# Tuning a nanobody against a HEPN domain protein

The starting design is a 112-residue nanobody that sits against a mostly helical surface of its target, a HEPN domain-containing protein from Candidatus Nomurabacteria.

Target sequence: MSNQELIKFWFNSSKKDWEVVAVLMRSKSYMHALFFSHLSLEKYLKGMIVSNGGESPISHDLLLLAKRAKINLTDEHAKLLYEVNAFNIKARYDDYKNSFYKKATSEFTKKYISKINKFIIWLKKQ

Starting nanobody: EVQLVESGGGLVQAGGSLRLSCVASGITLPRGFTAWYRQPPGNERDWVATILSKDTFYADSVKGRFTVSRDNAKNTLYLQMNSLEPEDTATYYCWDYESQIWGQGTLVTVSS

Co-folded model of the target and the binder:
């Protein structure tokens, strides 16, 4: 796969996973919509790493990925990524799912999806 | 050492059924997030279905026709595909989130 094909693969995969967020929101699967929003953002950051000539690490840590992509995060963006990292862990582990399921209300989920979308728009201007 | 091997693809007539398998080694599928994706000829890779713990999710285009399941004893993910149509023609990939590994794919061709 050429470097340009790999870059397109990451960004397109991110876009496709963001479309899954809409599917899950329509079905009221809020916890999983939050998980896919993390996944979409993770893939976008990996696309940025490859675009800069780097290799995409095997990691789900959004803060690590942003550092590897050489992004200068604001304090507010760093806080967002820290919080969004938790969606990945909480959605995957049974011990946390019941409490996270209750916390992932419609209002909570829409708030974070909006923040993540705005962050992706900000990333596109970098 | 982590490997995902898809199988069960082939040529099938419209309206038919196929069952795809994804056998994992080096990871335990029941603990992870795994998904089926497909890449139609000349197109981008699209999401098909996801299993996360006990929960399953489907793209609108396959709801009611496709079912994802797993067999913990065999460390295998399945995709049962019913009422196949020509637009389901694609290479189908299994993907594991923990390892970030894709399988090599299995080709499904649906003829009219």
């Amino acid at each position: 796969m050429s470097n340009q094909e790999l870059i397109k693969f990451w960004f397109n995969s991110s876009k496709k996973d963001w479309e899954v967020v809409a599917v899950l929101m329509r079905s009221k699967s809020y916890m999983h919509a939050l998980f896919f929003s993390h996944l979409s953002l993770e893939k976008y950051l990996k696309g940025m790493i490859v675009s800069n000539g780097g290799e995409s690490p095997i990691s789900h840590d959004l803060l690590l990925l942003a550092k590897r992509a050489k992004i200068n995060l604001t304090d507010e963006h760093a806080k967002l990524l820290y919080e969004v990292n938790a969606f990945n862990i909480k959605a995957r582990y049974d011990d946390y799912k019941n409490s996270f399921y209750k916390k992932a209300t419609s209002e909570f989920t829409k708030k974070y999806i909006s923040k993540i979308n705005k962050f992706i728009i900000w990333l596109k201007k970098q | 050492e982590v490997q995902l091997v898809e199988s069960g693809g082939g040529l099938v007539q419209a309206g038919g059924s196929l069952r795809l398998s994804c056998v994992a080694s080096g990871i335990t599928l029941p603990r992870g997030f795994t998904a089926w994706y497909r890449q139609p000829p000349g197109n981008e890779r699209d999401w098909v279905a996801t299993i996360l713990s006990k929960d399953t999710f489907y793209a609108d285009s396959v709801k009611g026709r496709f079912t994802v399941s797993r067999d913990n004893a065999k460390n295998t993910l399945y995709l049962q595909m019913n009422s196949l149509e020509p637009e389901d023609t694609a290479t189908y990939y299994c993907w594991d989130y923990e390892s970030q590994i894709w399988g090599q794919g299995t080709l499904v061709t649906v003829s009219s």

Numbering runs sequentially along each chain, with no antibody scheme applied. The binder's CDR3 places Tyr97 among target Phe35, Leu39, Glu42 and His60, while CDR2 lies around target His32. The framework takes part too, with binder Trp47 against target Val20 and binder Asp46 paired with target Lys16. All structures here are modeled, so read every effect on binding as a prediction rather than a measurement.

## CDR2 and the hydrophobic helical face

Trial 1 makes the substitution F57V in CDR2, and the variant is expected to be a stronger binder. Valine rests against target Leu24 and His32 just as phenylalanine did, so a small branched side chain appears sufficient for this patch. Elsewhere, binder Glu98 stops packing against target Arg92. These contacts do not explain the gain. Val57 enters the parent sequence, the best design so far, on which each new trial builds.

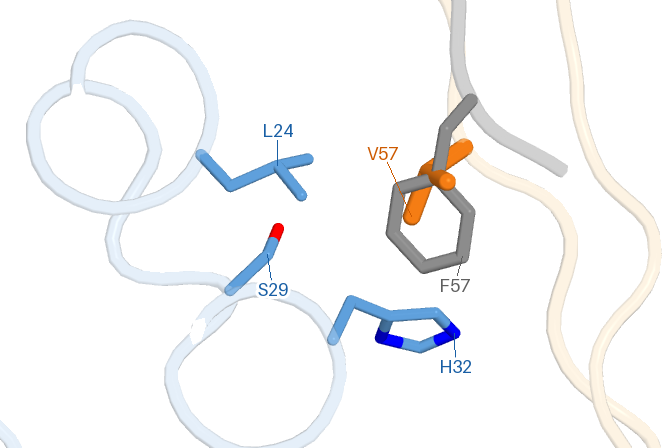
F57V beside target Leu24, Ser29 and His32, with the old side chain gray, the new one orange and target residues blue. The close-ups each come from a single predicted structure, whose polar contacts are dashed; only those that persist from model to model count as bonds in the text.

Trial 2 tries D55E, which is predicted to be tolerated, with no clear gain. Either acidic side chain lies against target His32, so the extra methylene seems to find nothing new. Binder Tyr97 also loses its hydrogen bond to target His38. The parent sequence keeps Asp55.

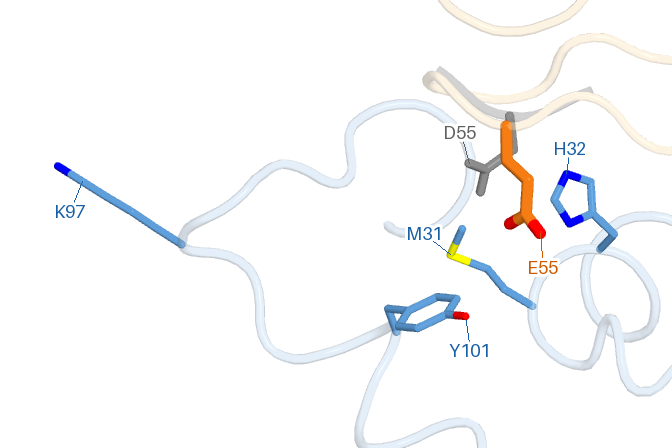
D55E with target Met31, His32, Lys97 and Tyr101.

Trial 3 combines F33V in CDR1 with E98D in CDR3, and predicted binding is stronger. Binder Phe33 touched target Phe35 and Phe36. The smaller valine keeps only Phe35, while binder Thr50 now meets Phe36. Binder Asp98 preserves the salt bridge that glutamate made with target Arg92.

Some polar contacts disappear, including the pairing of binder Asp60 with target Arg26. Removing a bulky ring may let the surfaces settle together, although this trial alone cannot separate the substitutions. Both are carried forward.

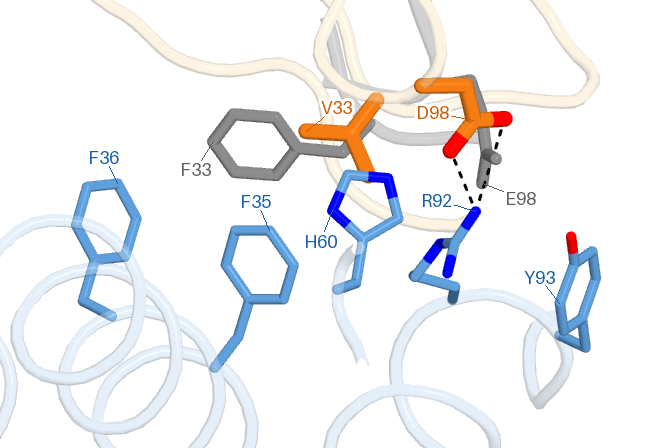
F33V and E98D with target Phe35, Phe36, His60, Arg92 and Tyr93.

## CDR3 and the pocket around target Glu42

Trial 4 pairs S53G with Y97F, a combination predicted to be severely damaging. In the parent sequence, Ser53 only grazes target Ala91 and Asp94. Binder Tyr97 is far more involved, nestling against target Phe35, Leu39 and Arg92 and hydrogen bonding to Glu42, His60 and Asn88.

The variant cannot be placed reliably on the target, so its contacts are unknown. Phenylalanine keeps the ring but lacks the hydroxyl, which makes lost hydrogen bonding a plausible cause, though the glycine could contribute. Neither substitution is kept.

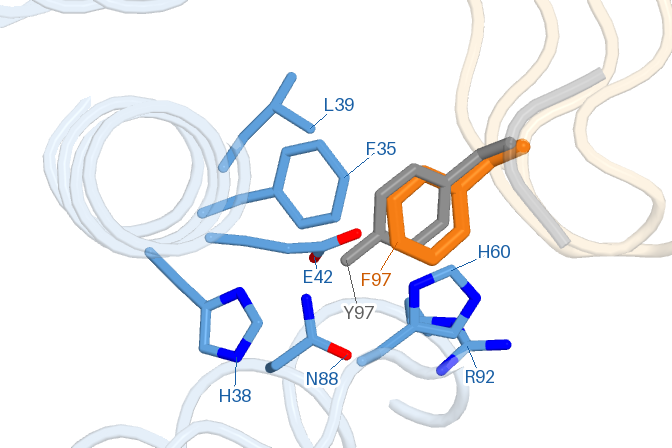
Y97F overlaid on the parent's pose, among target Phe35, Leu39, Glu42, His60 and Asn88.

In trial 5, S53K and Y97H go in together, and the variant is predicted to bind much more weakly. No dependable pose emerges. Histidine can form hydrogen bonds, but it is shorter than tyrosine and may not reach target Glu42 and Asn88. The lysine adds bulk and charge to CDR2 at the same time, so the cause remains ambiguous. The parent sequence stands.

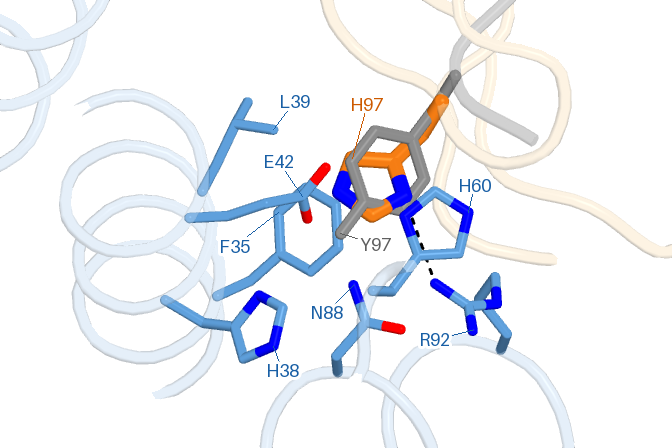
Y97H with target Phe35, His38, Glu42, His60 and Asn88.

Trial 6 makes the reversion D98E, and predicted binding is essentially unchanged. Glutamate keeps the salt bridge to target Arg92, adding a hydrogen bond to target Tyr93 and a backbone hydrogen bond with His60. Binder Leu52 gains some packing, while binder Trp102 leaves target Phe9.

Since either acid serves about equally well, F33V is the likelier source of the gain in trial 3. Asp98 stays.

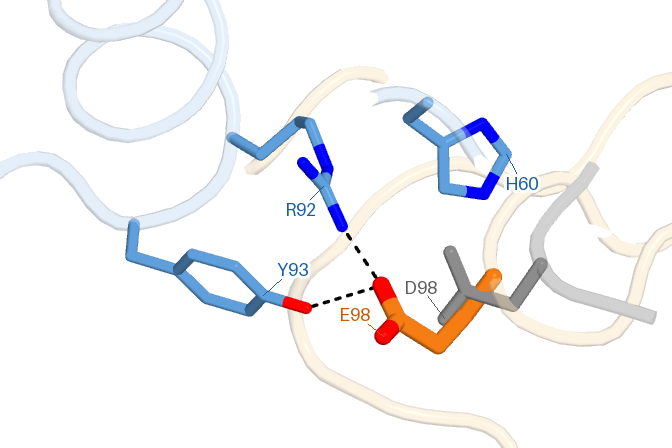
D98E beside target His60, Arg92 and Tyr93.

Trial 7 tests Y97V alone, and the result is expected to be a far weaker binder. Its position on the target is uncertain. Valine is short and nonpolar, so it probably neither fills the space beside target Phe35 and Leu39 nor satisfies the polar groups that tyrosine engaged. The substitution is dropped.

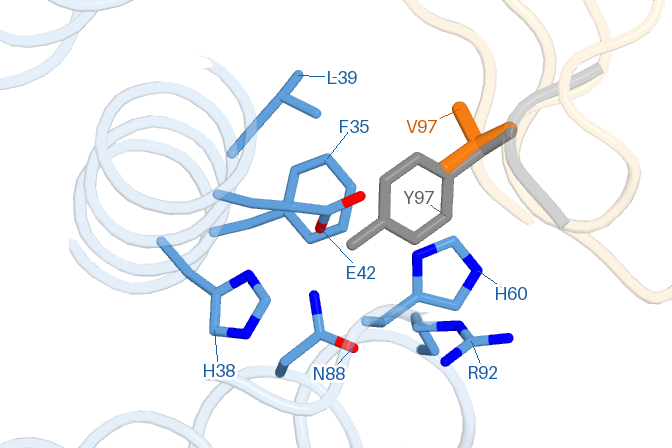
Y97V superimposed on the parent's pose, with target Phe35, Leu39, Glu42 and His60.

With Y97K in trial 8, predicted binding is much weaker. Lysine might seem a natural partner for target Glu42, yet the model yields no trustworthy arrangement. Length and positive charge are apparently insufficient. A flexible chain ending in a single amino group may be a poor replacement for a flat side chain that packs and hydrogen bonds at once. The parent sequence retains Tyr97.

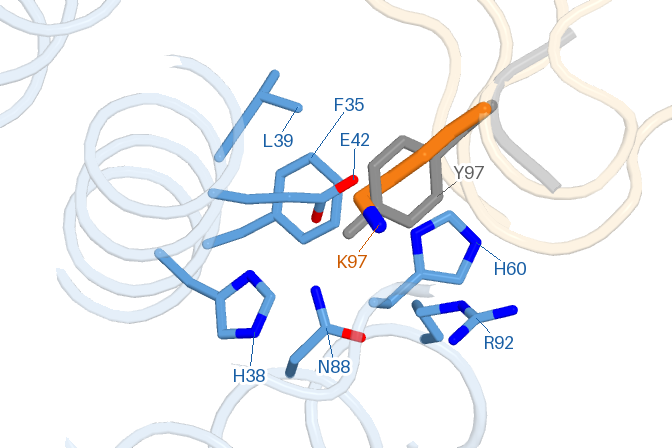
Y97K laid onto the parent's pose, near target His38, Glu42, His60 and Asn88.

## Either side of the target's Arg92 loop

Trial 9 introduces L52Q and S99Y, which together are predicted to be tolerated, without a clear advantage. Binder Leu52 lay against target His32, Phe35 and Arg92. Glutamine keeps the His32 and Phe35 packing and adds hydrogen bonds to His32 and the backbone of target Ala91, plus a backbone hydrogen bond with target Lys97.

Binder position 99 only brushes target Ile58 as either serine or tyrosine. The new hydrogen bonds may simply repay the cost of taking a polar group out of water. Neither substitution is adopted.

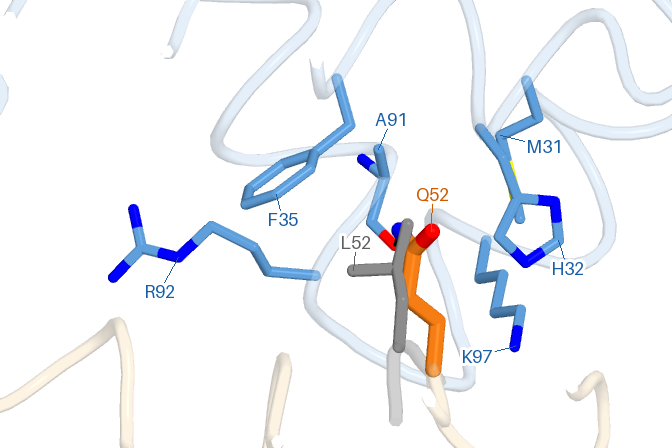
L52Q among target His32, Phe35, Ala91, Arg92 and Lys97.

Trial 10 is D98L, predicted to be highly damaging. Binder Asp98 formed a salt bridge with target Arg92, which leucine cannot do, and the variant has no well-defined pose. Given that glutamate is tolerated, the likely problem is losing the negative charge or putting a greasy group in polar surroundings. Asp98 remains.

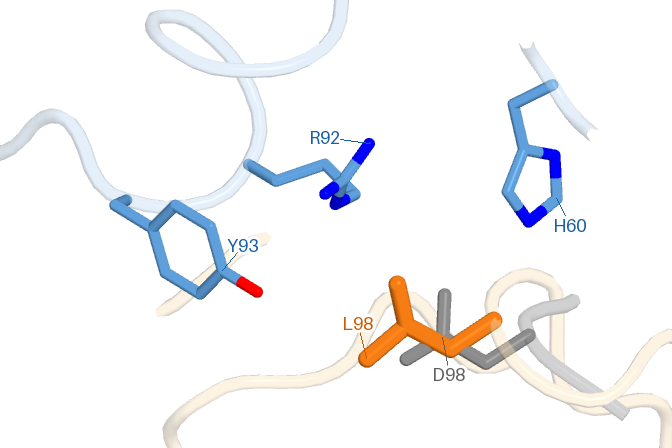
D98L with target His60, Arg92 and Tyr93.

Trial 11 joins L52Q to D98Q, and this variant is expected to be a much weaker binder. Its modeled placement is too uncertain to read contacts from. L52Q was tolerated alongside S99Y, so suspicion falls on D98Q, although it is not isolated here. Glutamine resembles glutamate in size but is neutral, which suggests that charge matters near target Arg92. The parent sequence is unchanged.

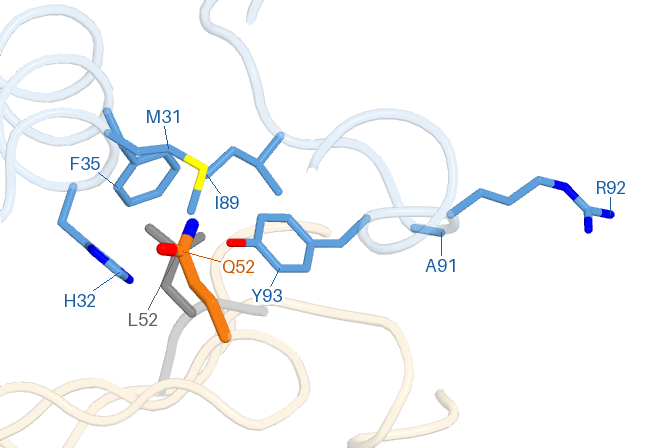
L52Q with target His32, Phe35, Ile89, Arg92 and Tyr93.

Trial 12 changes CDR2 with T50V and K54F, and predicted binding is far weaker. Binder Thr50 rested on target Phe36, while binder Lys54 had no consistent partner on the target. Valine removes a hydroxyl, and phenylalanine swaps a charge for a large ring. Either might disturb the loop, but without a reliable pose the contacts offer no explanation. Both are discarded.

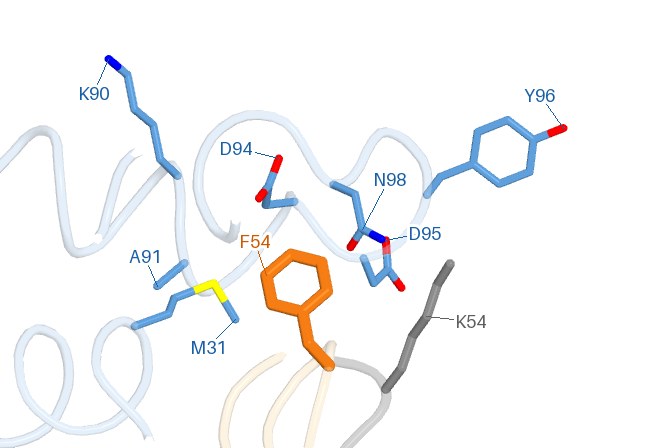
K54F overlaid on the parent's pose, with target Met31, Lys90, Ala91, Asp94 and Tyr96.

Trial 13 makes the single substitution L52F, which is predicted to be advantageous. Phenylalanine keeps leucine's contacts with target His32 and Phe35 and gives up Arg92. Its ring may fit those aromatic neighbors more snugly.

The gain could also be spread across the interface. Binder Asp60 regains its salt bridge to target Arg26, and binder Tyr97 and Gln100 add contacts with target His60, although binder Trp102 loses target Phe9. Phe52 joins the parent sequence.

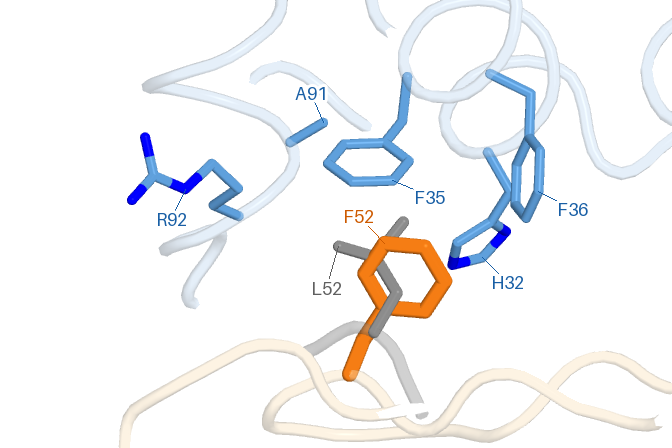
L52F beside target His32, Phe35, Phe36, Ala91 and Arg92.

## The side chains flanking target Phe35

Trial 14 combines S53G with Y97R, and the variant is predicted to bind more tightly. Like tyrosine, binder Arg97 lies against target Phe35, Leu39 and His60 and hydrogen bonds to His60 and Asn88. It also bonds to target His38 and turns the hydrogen bond with Glu42 into a salt bridge. Its flat guanidinium group donates hydrogen bonds over a wider span than lysine's amino group, which may explain their different outcomes.

Binder Gly53 only skims target Tyr93, but it could alter the CDR2 backbone, so the gain belongs to the pair. Elsewhere, binder Phe52 picks up target Ile89, binder Tyr37 bonds to target Asp17, and binder Asp98 loses its salt bridge to target Arg92. Both substitutions are carried forward.

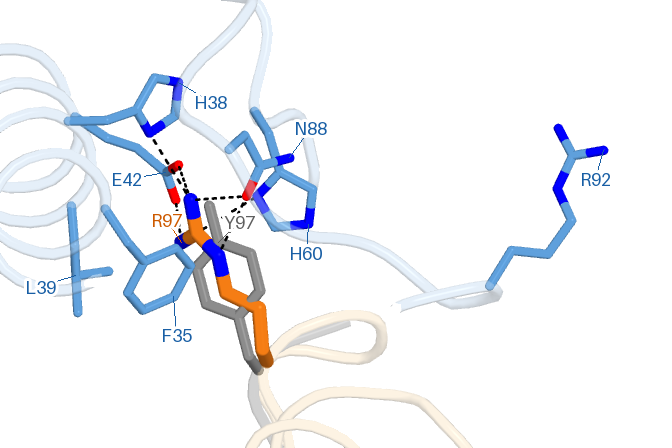
Y97R among target Phe35, His38, Leu39, Glu42, His60 and Asn88.

Trial 15 tests R97L, and predicted binding is much weaker. Leucine still touches target Phe35 and His60, but the Leu39 contact, the Glu42 salt bridge and the hydrogen bonds to His38, His60 and Asn88 all vanish. New contacts elsewhere, such as binder Glu44 pairing with target Lys16, do not compensate. The pocket seems to need its polar groups satisfied, and Arg97 stays.

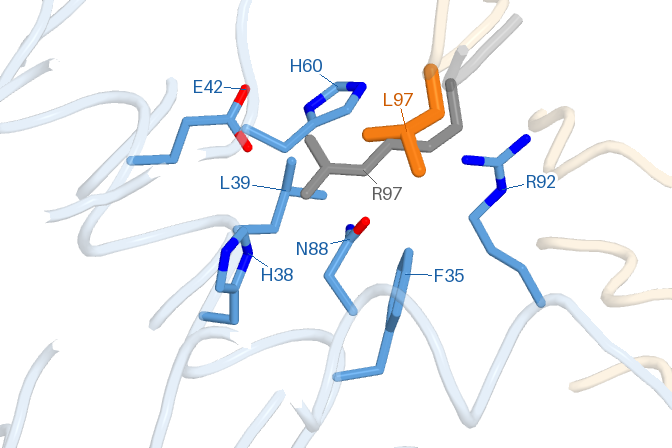
R97L with target Phe35, His38, Leu39, Glu42, His60 and Asn88.

Trial 16 brings R31G in CDR1 together with F52W, and the pair is predicted to be very damaging. Binder Arg31 had only glancing contact with the target's Arg92 loop, whereas glycine makes backbone hydrogen bonds to Arg92. Binder Trp52 keeps target His32 and Phe35 but trades Ile89 and Tyr93 for Phe36 and Lys97. Binder Asp55 also stops packing against Tyr93.

The larger ring may shift CDR2 away from those target residues, or glycine may loosen CDR1. The trial cannot distinguish these, and neither substitution is kept.

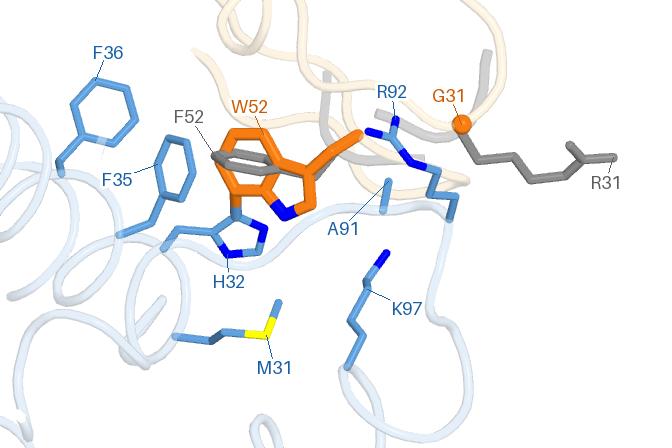
R31G and F52W with target His32, Phe35, Phe36, Arg92 and Lys97.

## The whole interface

The best design overall comes from trial 14 and carries F33V, L52F, S53G, F57V, Y97R and E98D. It is expected to be a far stronger binder than the starting design, though its modeled interface is only moderately confident.

Final nanobody: EVQLVESGGGLVQAGGSLRLSCVASGITLPRGVTAWYRQPPGNERDWVATIFGKDTVYADSVKGRFTVSRDNAKNTLYLQMNSLEPEDTATYYCWDRDSQIWGQGTLVTVSS

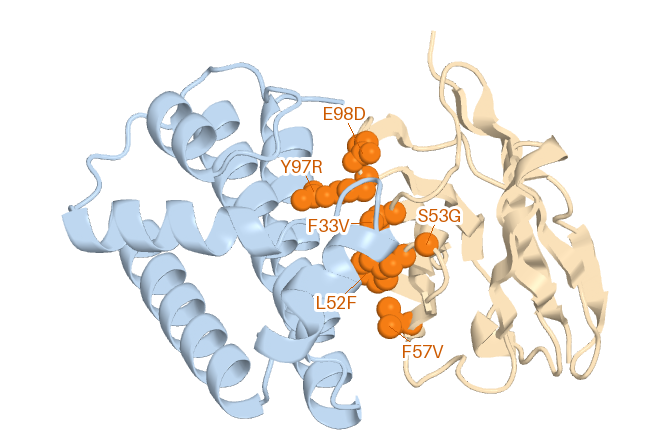
The final complex, with the target pale blue, the binder pale orange and side chains that differ from the start as orange spheres.

Above all, the predictions favor a long side chain with a flat, hydrogen-bonding end at binder position 97, able to pack against target Phe35 and Leu39 while reaching Glu42, His60 and Asn88. Tyrosine qualifies, and arginine together with Gly53 does better. At binder position 98 they favor either acid, although that preference was tested only with Tyr97, and the final model lacks the salt bridge to target Arg92.

Across the face formed by target Leu24, His32 and Phe35, they favor carefully sized hydrophobic residues: valine at binder positions 33 and 57, and phenylalanine at 52. Around these, binder Asp46, Asp55 and Asp60 pair with target Lys16, Lys97 and Arg26, though no trial removes those charges.

The predictions argue against valine, leucine or lysine at binder position 97 and leucine at 98. Phe97, His97, Gln98 and Trp52 in the binder, along with T50V and K54F, are also suspect, but each appears only in a damaging pair, so its individual effect remains unknown.